Client: The target is an FHA domain-containing protein from Pseudonocardia: MQQRPSAEHTLFVQTLAGSATFGPKEGREVLFGRNRPLVHLTLGEDDPQVSREHGRLRFTGGRWWLSNSGRTGIRFPAGTELRPGGEPVPVPPGYTLVTVLGSPGREHALEVRVSGPDRVRPLPRHDDSTRVPRPWPLDGDERLAALALARRYLQNDPRPAPQSWRQVSDEMQQADPGGGWTHRRAEHTVRAIRERLSAAGVAGLLASEIEPPVGNRLNENLVAELIRTNTVTEPDLDELDREPG

The starting nanobody, numbered sequentially rather than by an antibody scheme, is: DVQLVESGGGLVQPGGSLRLSCAASGRRFSSLLFGWFRQAPGKAREFVVAIGRHTRFEDAVSLEGRFTISRDNAKNTVYLQINSLRPEDTAVYYCASLELFNRGSALLPELYDYWGQGTLVTVSS

In silico complex, binder last:
Amino acid sequence: MQQRPSAEHTLFVQTLAGSATFGPKEGREVLFGRNRPLVHLTLGEDDPQVSREHGRLRFTGGRWWLSNSGRTGIRFPAGTELRPGGEPVPVPPGYTLVTVLGSPGREHALEVRVSGPDRVRPLPRHDDSTRVPRPWPLDGDERLAALALARRYLQNDPRPAPQSWRQVSDEMQQADPGGGWTHRRAEHTVRAIRERLSAAGVAGLLASEIEPPVGNRLNENLVAELIRTNTVTEPDLDELDREPG
Amino acid sequence: DVQLVESGGGLVQPGGSLRLSCAASGRRFSSLLFGWFRQAPGKAREFVVAIGRHTRFEDAVSLEGRFTISRDNAKNTVYLQINSLRPEDTAVYYCASLELFNRGSALLPELYDYWGQGTLVTVSS
Repeated sequence: MQQRPSAEHTLFVQTLAGSATFGPKEGREVLFGRNRPLVHLTLGEDDPQVSREHGRLRFTGGRWWLSNSGRTGIRFPAGTELRPGGEPVPVPPGYTLVTVLGSPGREHALEVRVSGPDRVRPLPRHDDSTRVPRPWPLDGDERLAALALARRYLQNDPRPAPQSWRQVSDEMQQADPGGGWTHRRAEHTVRAIRERLSAAGVAGLLASEIEPPVGNRLNENLVAELIRTNTVTEPDLDELDREPG
Repeated sequence: DVQLVESGGGLVQPGGSLRLSCAASGRRFSSLLFGWFRQAPGKAREFVVAIGRHTRFEDAVSLEGRFTISRDNAKNTVYLQINSLRPEDTAVYYCASLELFNRGSALLPELYDYWGQGTLVTVSS
């Protein structure tokens, strides 16, 4: 965690494989891509559509430049996409989320921060994994339900299982006393997650996809997907356990 | 179909403080993520801070410790406390909300669903 001012133009970069800091040196190149031995920052290691050496950040002329030498696009904020072989684009001071496009439905984040004139330069906020598909977006009620459902997995129970609907609803009610949470409403909330993710291509989230007996299989499959994608993580349990006021 | 109305902007002296408010209506307030953004003249809109149910999402600007976000679910209101104001904090401040979110999406203005009209903060030099 960066805890003191850094020199102007310091590059802070974060992927699933970790974070790194690079000072501004004319001609310095920071490589990223799928092939760990070839690059400084690994991303998309299990995604064959991410190139072995997909791109680079190069410091020259007083700024960092992003280039794409891969086979797929790199999405830059404000609607800009850097095509394979396209002209390098400057990385502005501050935070930039760079997205390497991978296999269908897969995108890989490269969080980039360049220190500016104010010299206050924290590291990127969290360990968003680029070796794992992007976290699924959920609304606030869905996040509470997902966290409660997954609690035993997130707390490293040696024999984890999805929590019961009573446990889920009780925990949601504690976290949101005004929400009127019943086990039926908690179940409906989780079902909405399963249906939306199923429509987006995640297998095993509908009863018709499971060999009988279905049992707790739908919820087990959901929790596995949410954890695999870092949609919910152990620190996120604060959203569920923090007492109001 | 979420409406956001900011208030509390104004002219302040350097070193002063302001509290901005964002009143929200339309959808269930407690299920939304809220963010504050700002835009100085001639510059791109930038992220200041965001809050989910309890978790705060911060960036280099917010990490100076001068910006504190909070929410009051009973009043359907989000607040931004700005302390130790500097001339470079002069900007229009926007409240925004996001219905479906993950950690990365809270930082990106293009992903927010609803925006307020903004409130101007001017810090005299």

Consultant: All structures and binding effects here are computed estimates that experiments would need to confirm.

Client: The first trial changes the binder by T55P and G104A. Thr55 in CDR2 grazes target Glu239, and Gly104 in CDR3 has no steady contact. Does the binder become less sticky?

Consultant: Yes, it is predicted to be far less sticky, with no reliable pose. Proline may distort CDR2, but the sparse contacts don't explain the drop. The starting design remains the parent, the best so far, on which each trial builds.

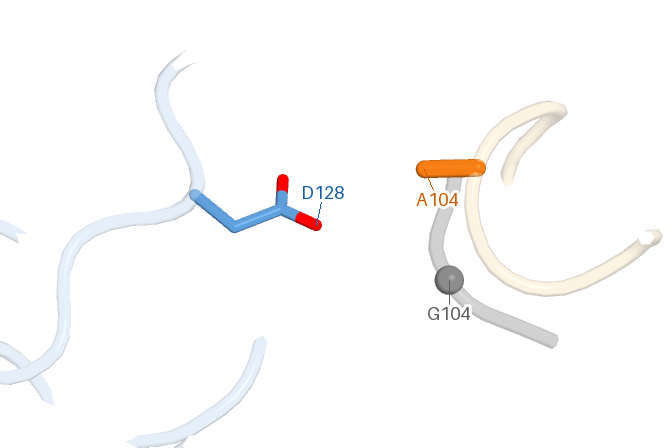
G104A near target Asp128, with the old side chain gray, the new one orange and target residues blue. Each close-up shows one of several predicted models, with close polar atoms joined by dashes; the text goes by what most predictions agree on, which may be fewer bonds.

Client: Next come R28I, F101V and E110R. Arg28 in CDR1 forms salt bridges with target Asp141 and Asp176. Phe101 in CDR3 shares a backbone hydrogen bond with target Leu138 and rests against Asp139, Gly140 and Arg143. Glu110 has no lasting partner. What happens to complex formation?

Consultant: It is predicted to be strongly disfavoured, and no convincing pose emerges. Losing the salt bridges or the aromatic ring could each contribute.

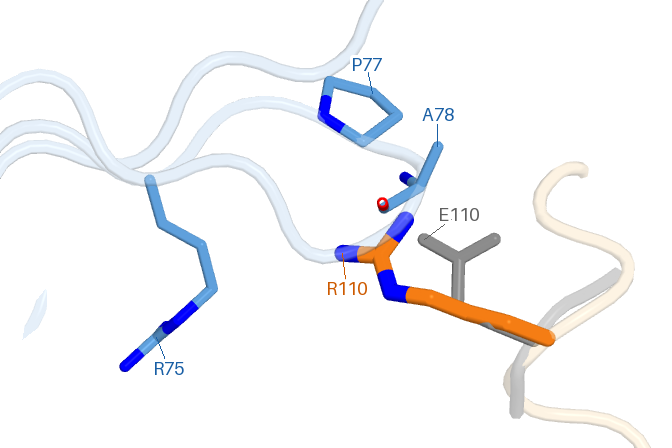
E110R near target Arg75, Pro77 and Ala78.

Client: Take D59R, L100I and L107F. Only Leu100, in CDR3, engages the target, lying against Pro137, Leu138, Asp139 and Arg196. Is binding up, down or flat?

Consultant: Sharply down in the prediction, with no dependable placement. Isoleucine branches closer to the backbone than leucine and may fit this patch poorly, though its effect isn't isolated.

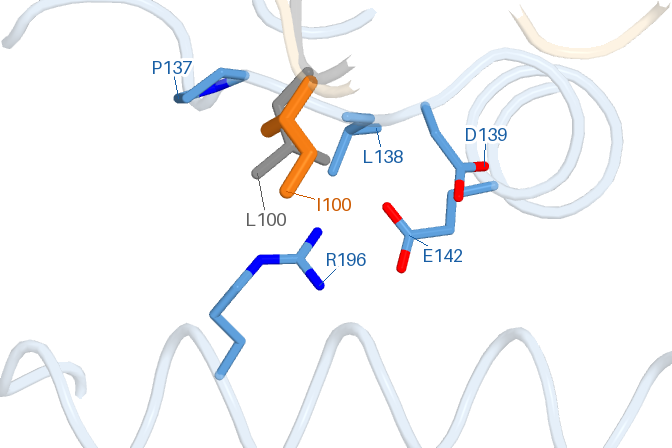
L100I beside target Pro137, Leu138, Asp139 and Arg196.

Client: R28K alters the arginine paired with target Asp141 and Asp176. N102G removes an asparagine that leans on target Pro135 and hydrogen-bonds to its backbone. Is this variant less sticky?

Consultant: Yes, far less, as modelled, and its pose is uncertain. Lysine keeps the charge, so the cause may be its different geometry, the missing asparagine or a floppier CDR3.

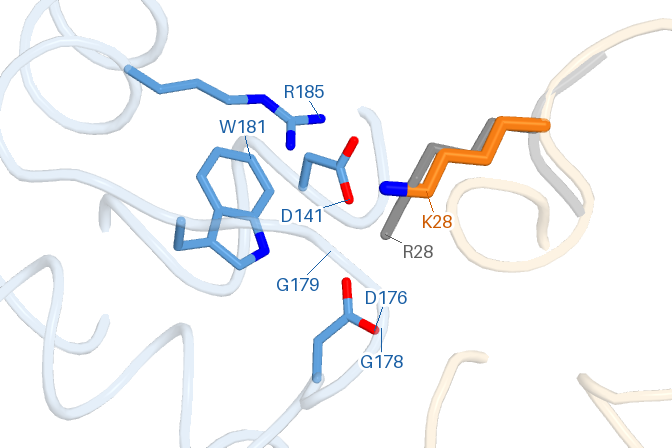
R28K near target Asp141, Asp176 and Arg185.

Client: What about R53L, L100E and N102M? Arg53 in CDR2 pairs with target Asp141 and Asp176, hydrogen-bonds to Gly140's backbone and touches Leu144. Leu100 covers the target's Pro137 patch, and Asn102 holds its Pro135. How does complex formation fare?

Consultant: It is predicted to be heavily disfavoured, without a credible pose. Removing a positive charge and adding a negative one probably suits this aspartate-rich site badly.

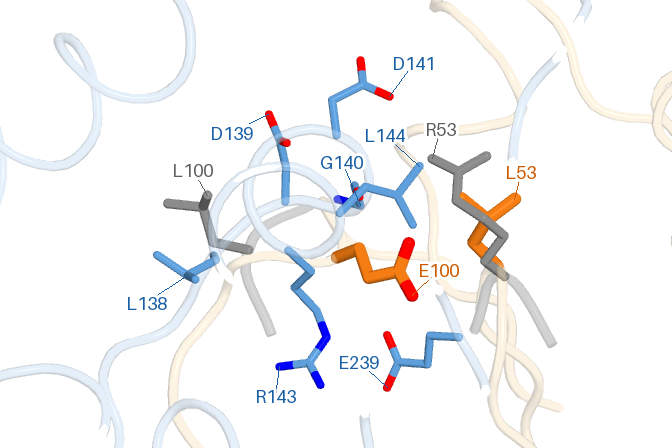
R53L and L100E among target Asp139, Gly140, Asp141 and Leu144.

Client: Now R28W, D59I and N102Q. Arg28 has its two target aspartates, Asp59 has no steady partner, and Asn102 bonds to target Pro135. Up, down or flat?

Consultant: Predicted binding is far down, and the pose is unresolved. Tryptophan cannot form salt bridges, and glutamine may be too long to preserve the hydrogen bond.

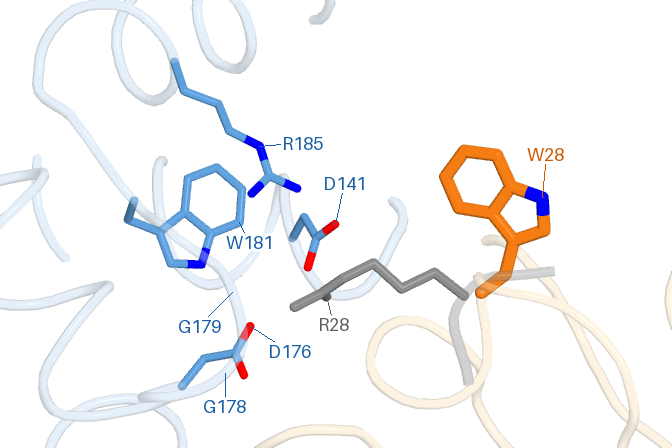
R28W near target Asp141, Asp176 and Trp181.

Client: R28L, R53M and L100T replace both arginines facing target Asp141 and Asp176, plus the leucine against target Pro137. Does the binder lose stickiness?

Consultant: Yes, a large loss is predicted, with no trustworthy pose. Both aspartates presumably lose their partners, while threonine offers less packing surface. The starting design is still the parent.

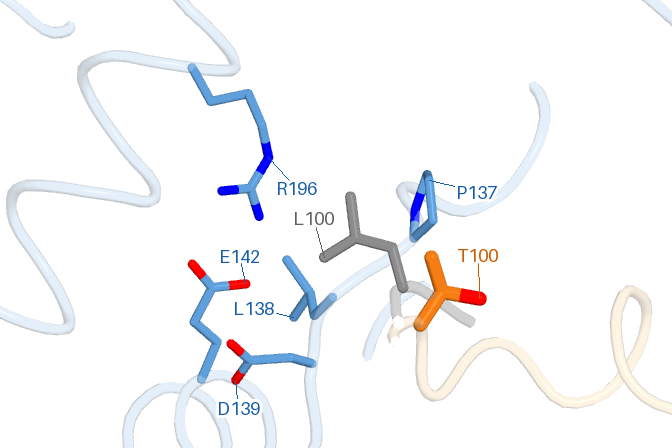
L100T beside target Pro137, Leu138, Asp139 and Arg196.

Client: Consider R53K and F101W. Arg53 contacts target Gly140, Asp141, Leu144 and Asp176, while Phe101 meets target Leu138 through Gly140 and Arg143. What is the outlook for complex formation?

Consultant: It is predicted to be favoured, and this variant becomes the parent. Lys53 keeps both salt bridges, and Trp101 keeps the backbone bond to target Leu138. The pose shifts: binder His54 gains a hydrogen bond to target Ala175's backbone, binder Thr55 settles against target Glu239, and binder Arg28 loses its bridge to target Asp141. Better seating of CDR2 may explain the gain, but neither change can be credited alone.

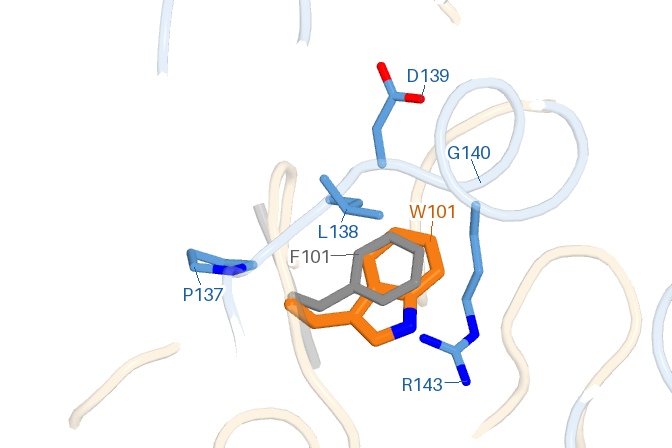
F101W beside target Leu138, Asp139, Gly140 and Arg143.

Client: Next are L107I and E110N. In this parent, Leu107 touches target Ala20, and Glu110 has no stable contact. Up, down or flat?

Consultant: Down, by the prediction, so the parent stays. The pose moves, and neither new residue holds the target steadily. Losing the Ala20 contact may matter.

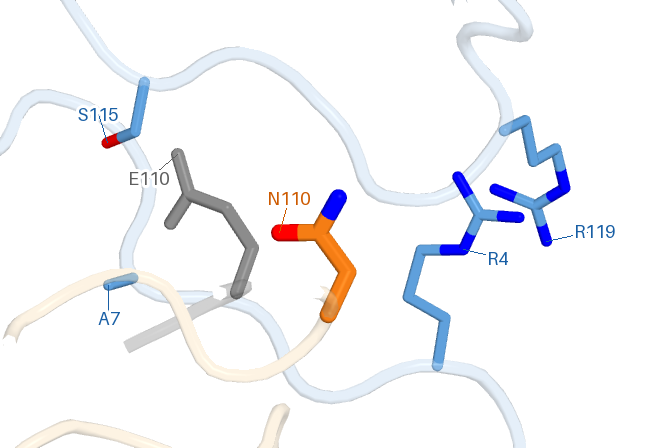
E110N near target Arg4, Ala7, Ser115 and Arg119.

Client: And D59P with L100G? Asp59 just brushes the target's own Arg28, while Leu100 still lies on target Pro137 through Asp139 and Arg196. Less sticky?

Consultant: Yes, it is expected to be much less sticky, with no reliable pose. Glycine probably leaves that patch uncovered, and proline may strain CDR2.

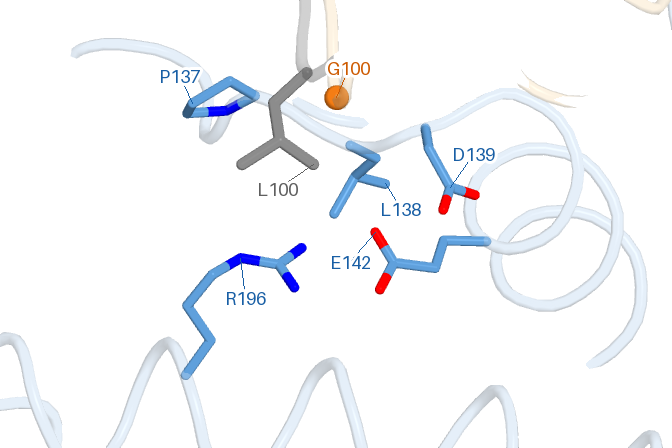
L100G beside target Pro137, Leu138, Asp139 and Arg196.

Client: E99K comes with L100Y. Glu99 skims target Leu138 and Asp139, and Leu100 occupies the same patch as before. What do you predict for complex formation?

Consultant: It is predicted to be favoured, and both changes enter the parent. Lys99 forms a salt bridge with target Asp139, while binder Arg28 loses one there as the pose adjusts. Tyr100 retains leucine's packing and adds a hydrogen bond to target Arg196. Better charge matching and the extra bond plausibly both help.

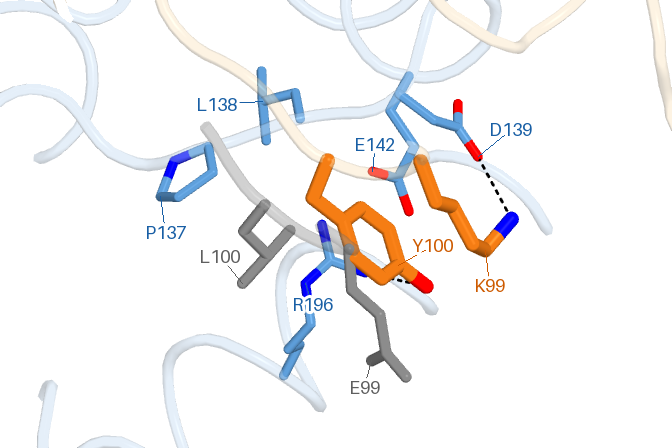
L100Y and E99K with target Pro137, Asp139 and Arg196.

Client: Now S31G, Y100A and L107M. Ser31 in CDR1 shares a backbone hydrogen bond with target Gly140 and touches Asp141. Tyr100 has the contacts just described, and Leu107 grazes target Ser19. Up, down or flat?

Consultant: Computed binding is steeply down, with no clear placement. Alanine lacks tyrosine's surface and hydroxyl, a likely cost, and glycine may loosen CDR1.

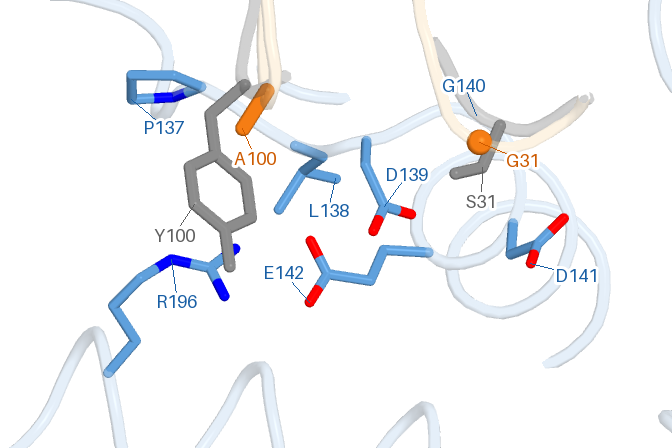
Y100A and S31G with target Pro137, Gly140, Asp141 and Arg196.

Client: What of Y100E and G104V? Tyr100 covers the target's Pro137 patch and bonds to Arg196, while Gly104 scarcely reaches target Thr21. Is the binder less sticky?

Consultant: Yes, far less in the prediction, so neither change is kept. Glu100 covers the same residues and forms a salt bridge with target Arg196, but sits near the like charge of target Glu142. Val104 makes no steady contact. In the shifted pose, target Asp139 pairs with binder Arg28 instead of Lys99, and binder Arg103 bonds to target Asn230's backbone. Repulsion and the lost ring probably outweigh the new bonds.

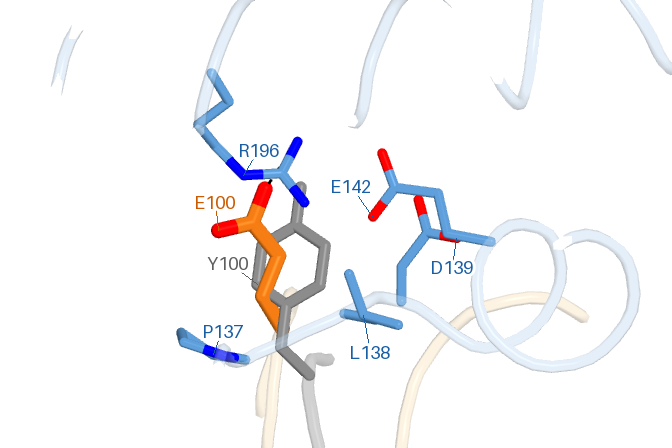
Y100E beside target Asp139, Glu142 and Arg196.

Client: Take S31T, W101Y and G104Q. Ser31 bonds to target Gly140 and touches Asp141, Trp101 bonds to target Leu138 and leans on Arg143, and Gly104 brushes target Thr21. How does complex formation respond?

Consultant: It is predicted to be favoured, making this the parent. Both backbone bonds survive. Thr31 adds packing against target Asp139, Tyr101 lies on target Asp139 and Gly140, and Gln104 lightly touches target Gln14, Arg113, Arg134 and Pro135. As the pose shifts, binder Arg103 loses a salt bridge with target Asp236 but escapes the like charge of target Arg143. Closer packing around Asp139 may be the benefit, though the three changes aren't separated.

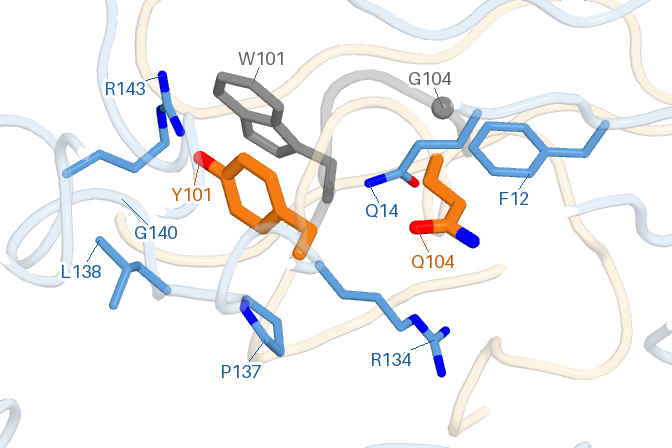
W101Y and G104Q with target Gln14, Arg134, Leu138 and Gly140.

Client: Which design is best overall?

Consultant: That last one, carrying S31T, R53K, E99K, L100Y, F101Y and G104Q relative to the start. It is predicted to bind far better than the starting design, with a confidently modelled interface: DVQLVESGGGLVQPGGSLRLSCAASGRRFSTLLFGWFRQAPGKAREFVVAIGKHTRFEDAVSLEGRFTISRDNAKNTVYLQINSLRPEDTAVYYCASLKYYNRQSALLPELYDYWGQGTLVTVSS

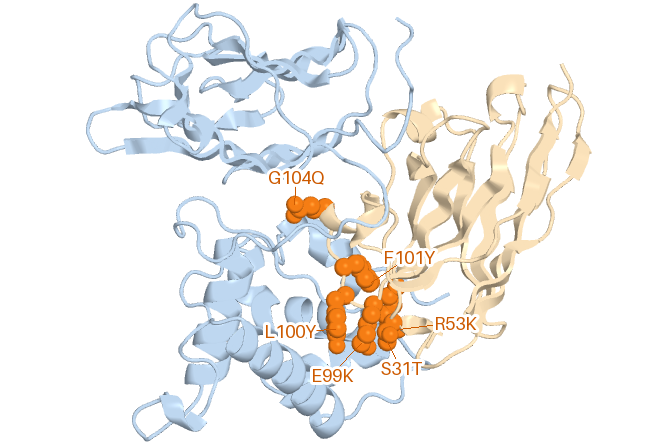
The final complex, with the target pale blue, the binder pale orange and side chains that differ from the start as orange spheres.

Client: So what does this target want from a binder?

Consultant: The predictions favour gripping the target's backbone from Pro135 to Gly140. Binder Thr31 and Tyr101 make backbone hydrogen bonds to Gly140 and Leu138 respectively, and binder Asn102 bonds to Pro135. They also favour positive side chains facing the aspartates: Lys53 for target Asp141 and Asp176, and Lys99 for target Asp139.

Binder position 100 suits a large side chain, leucine or, in the best design, a tyrosine that bonds to target Arg196. Position 101 is aromatic in every parent, and binder His54 and Thr55 add packing around target Glu239.

The predictions argue against small, beta-branched or acidic residues at 100, uncharged ones at 53, and replacing Asn102. Variants replacing binder Arg28 also fare badly, although its salt bridges are absent from the final interface. Every trial combines changes, so these preferences remain inferences.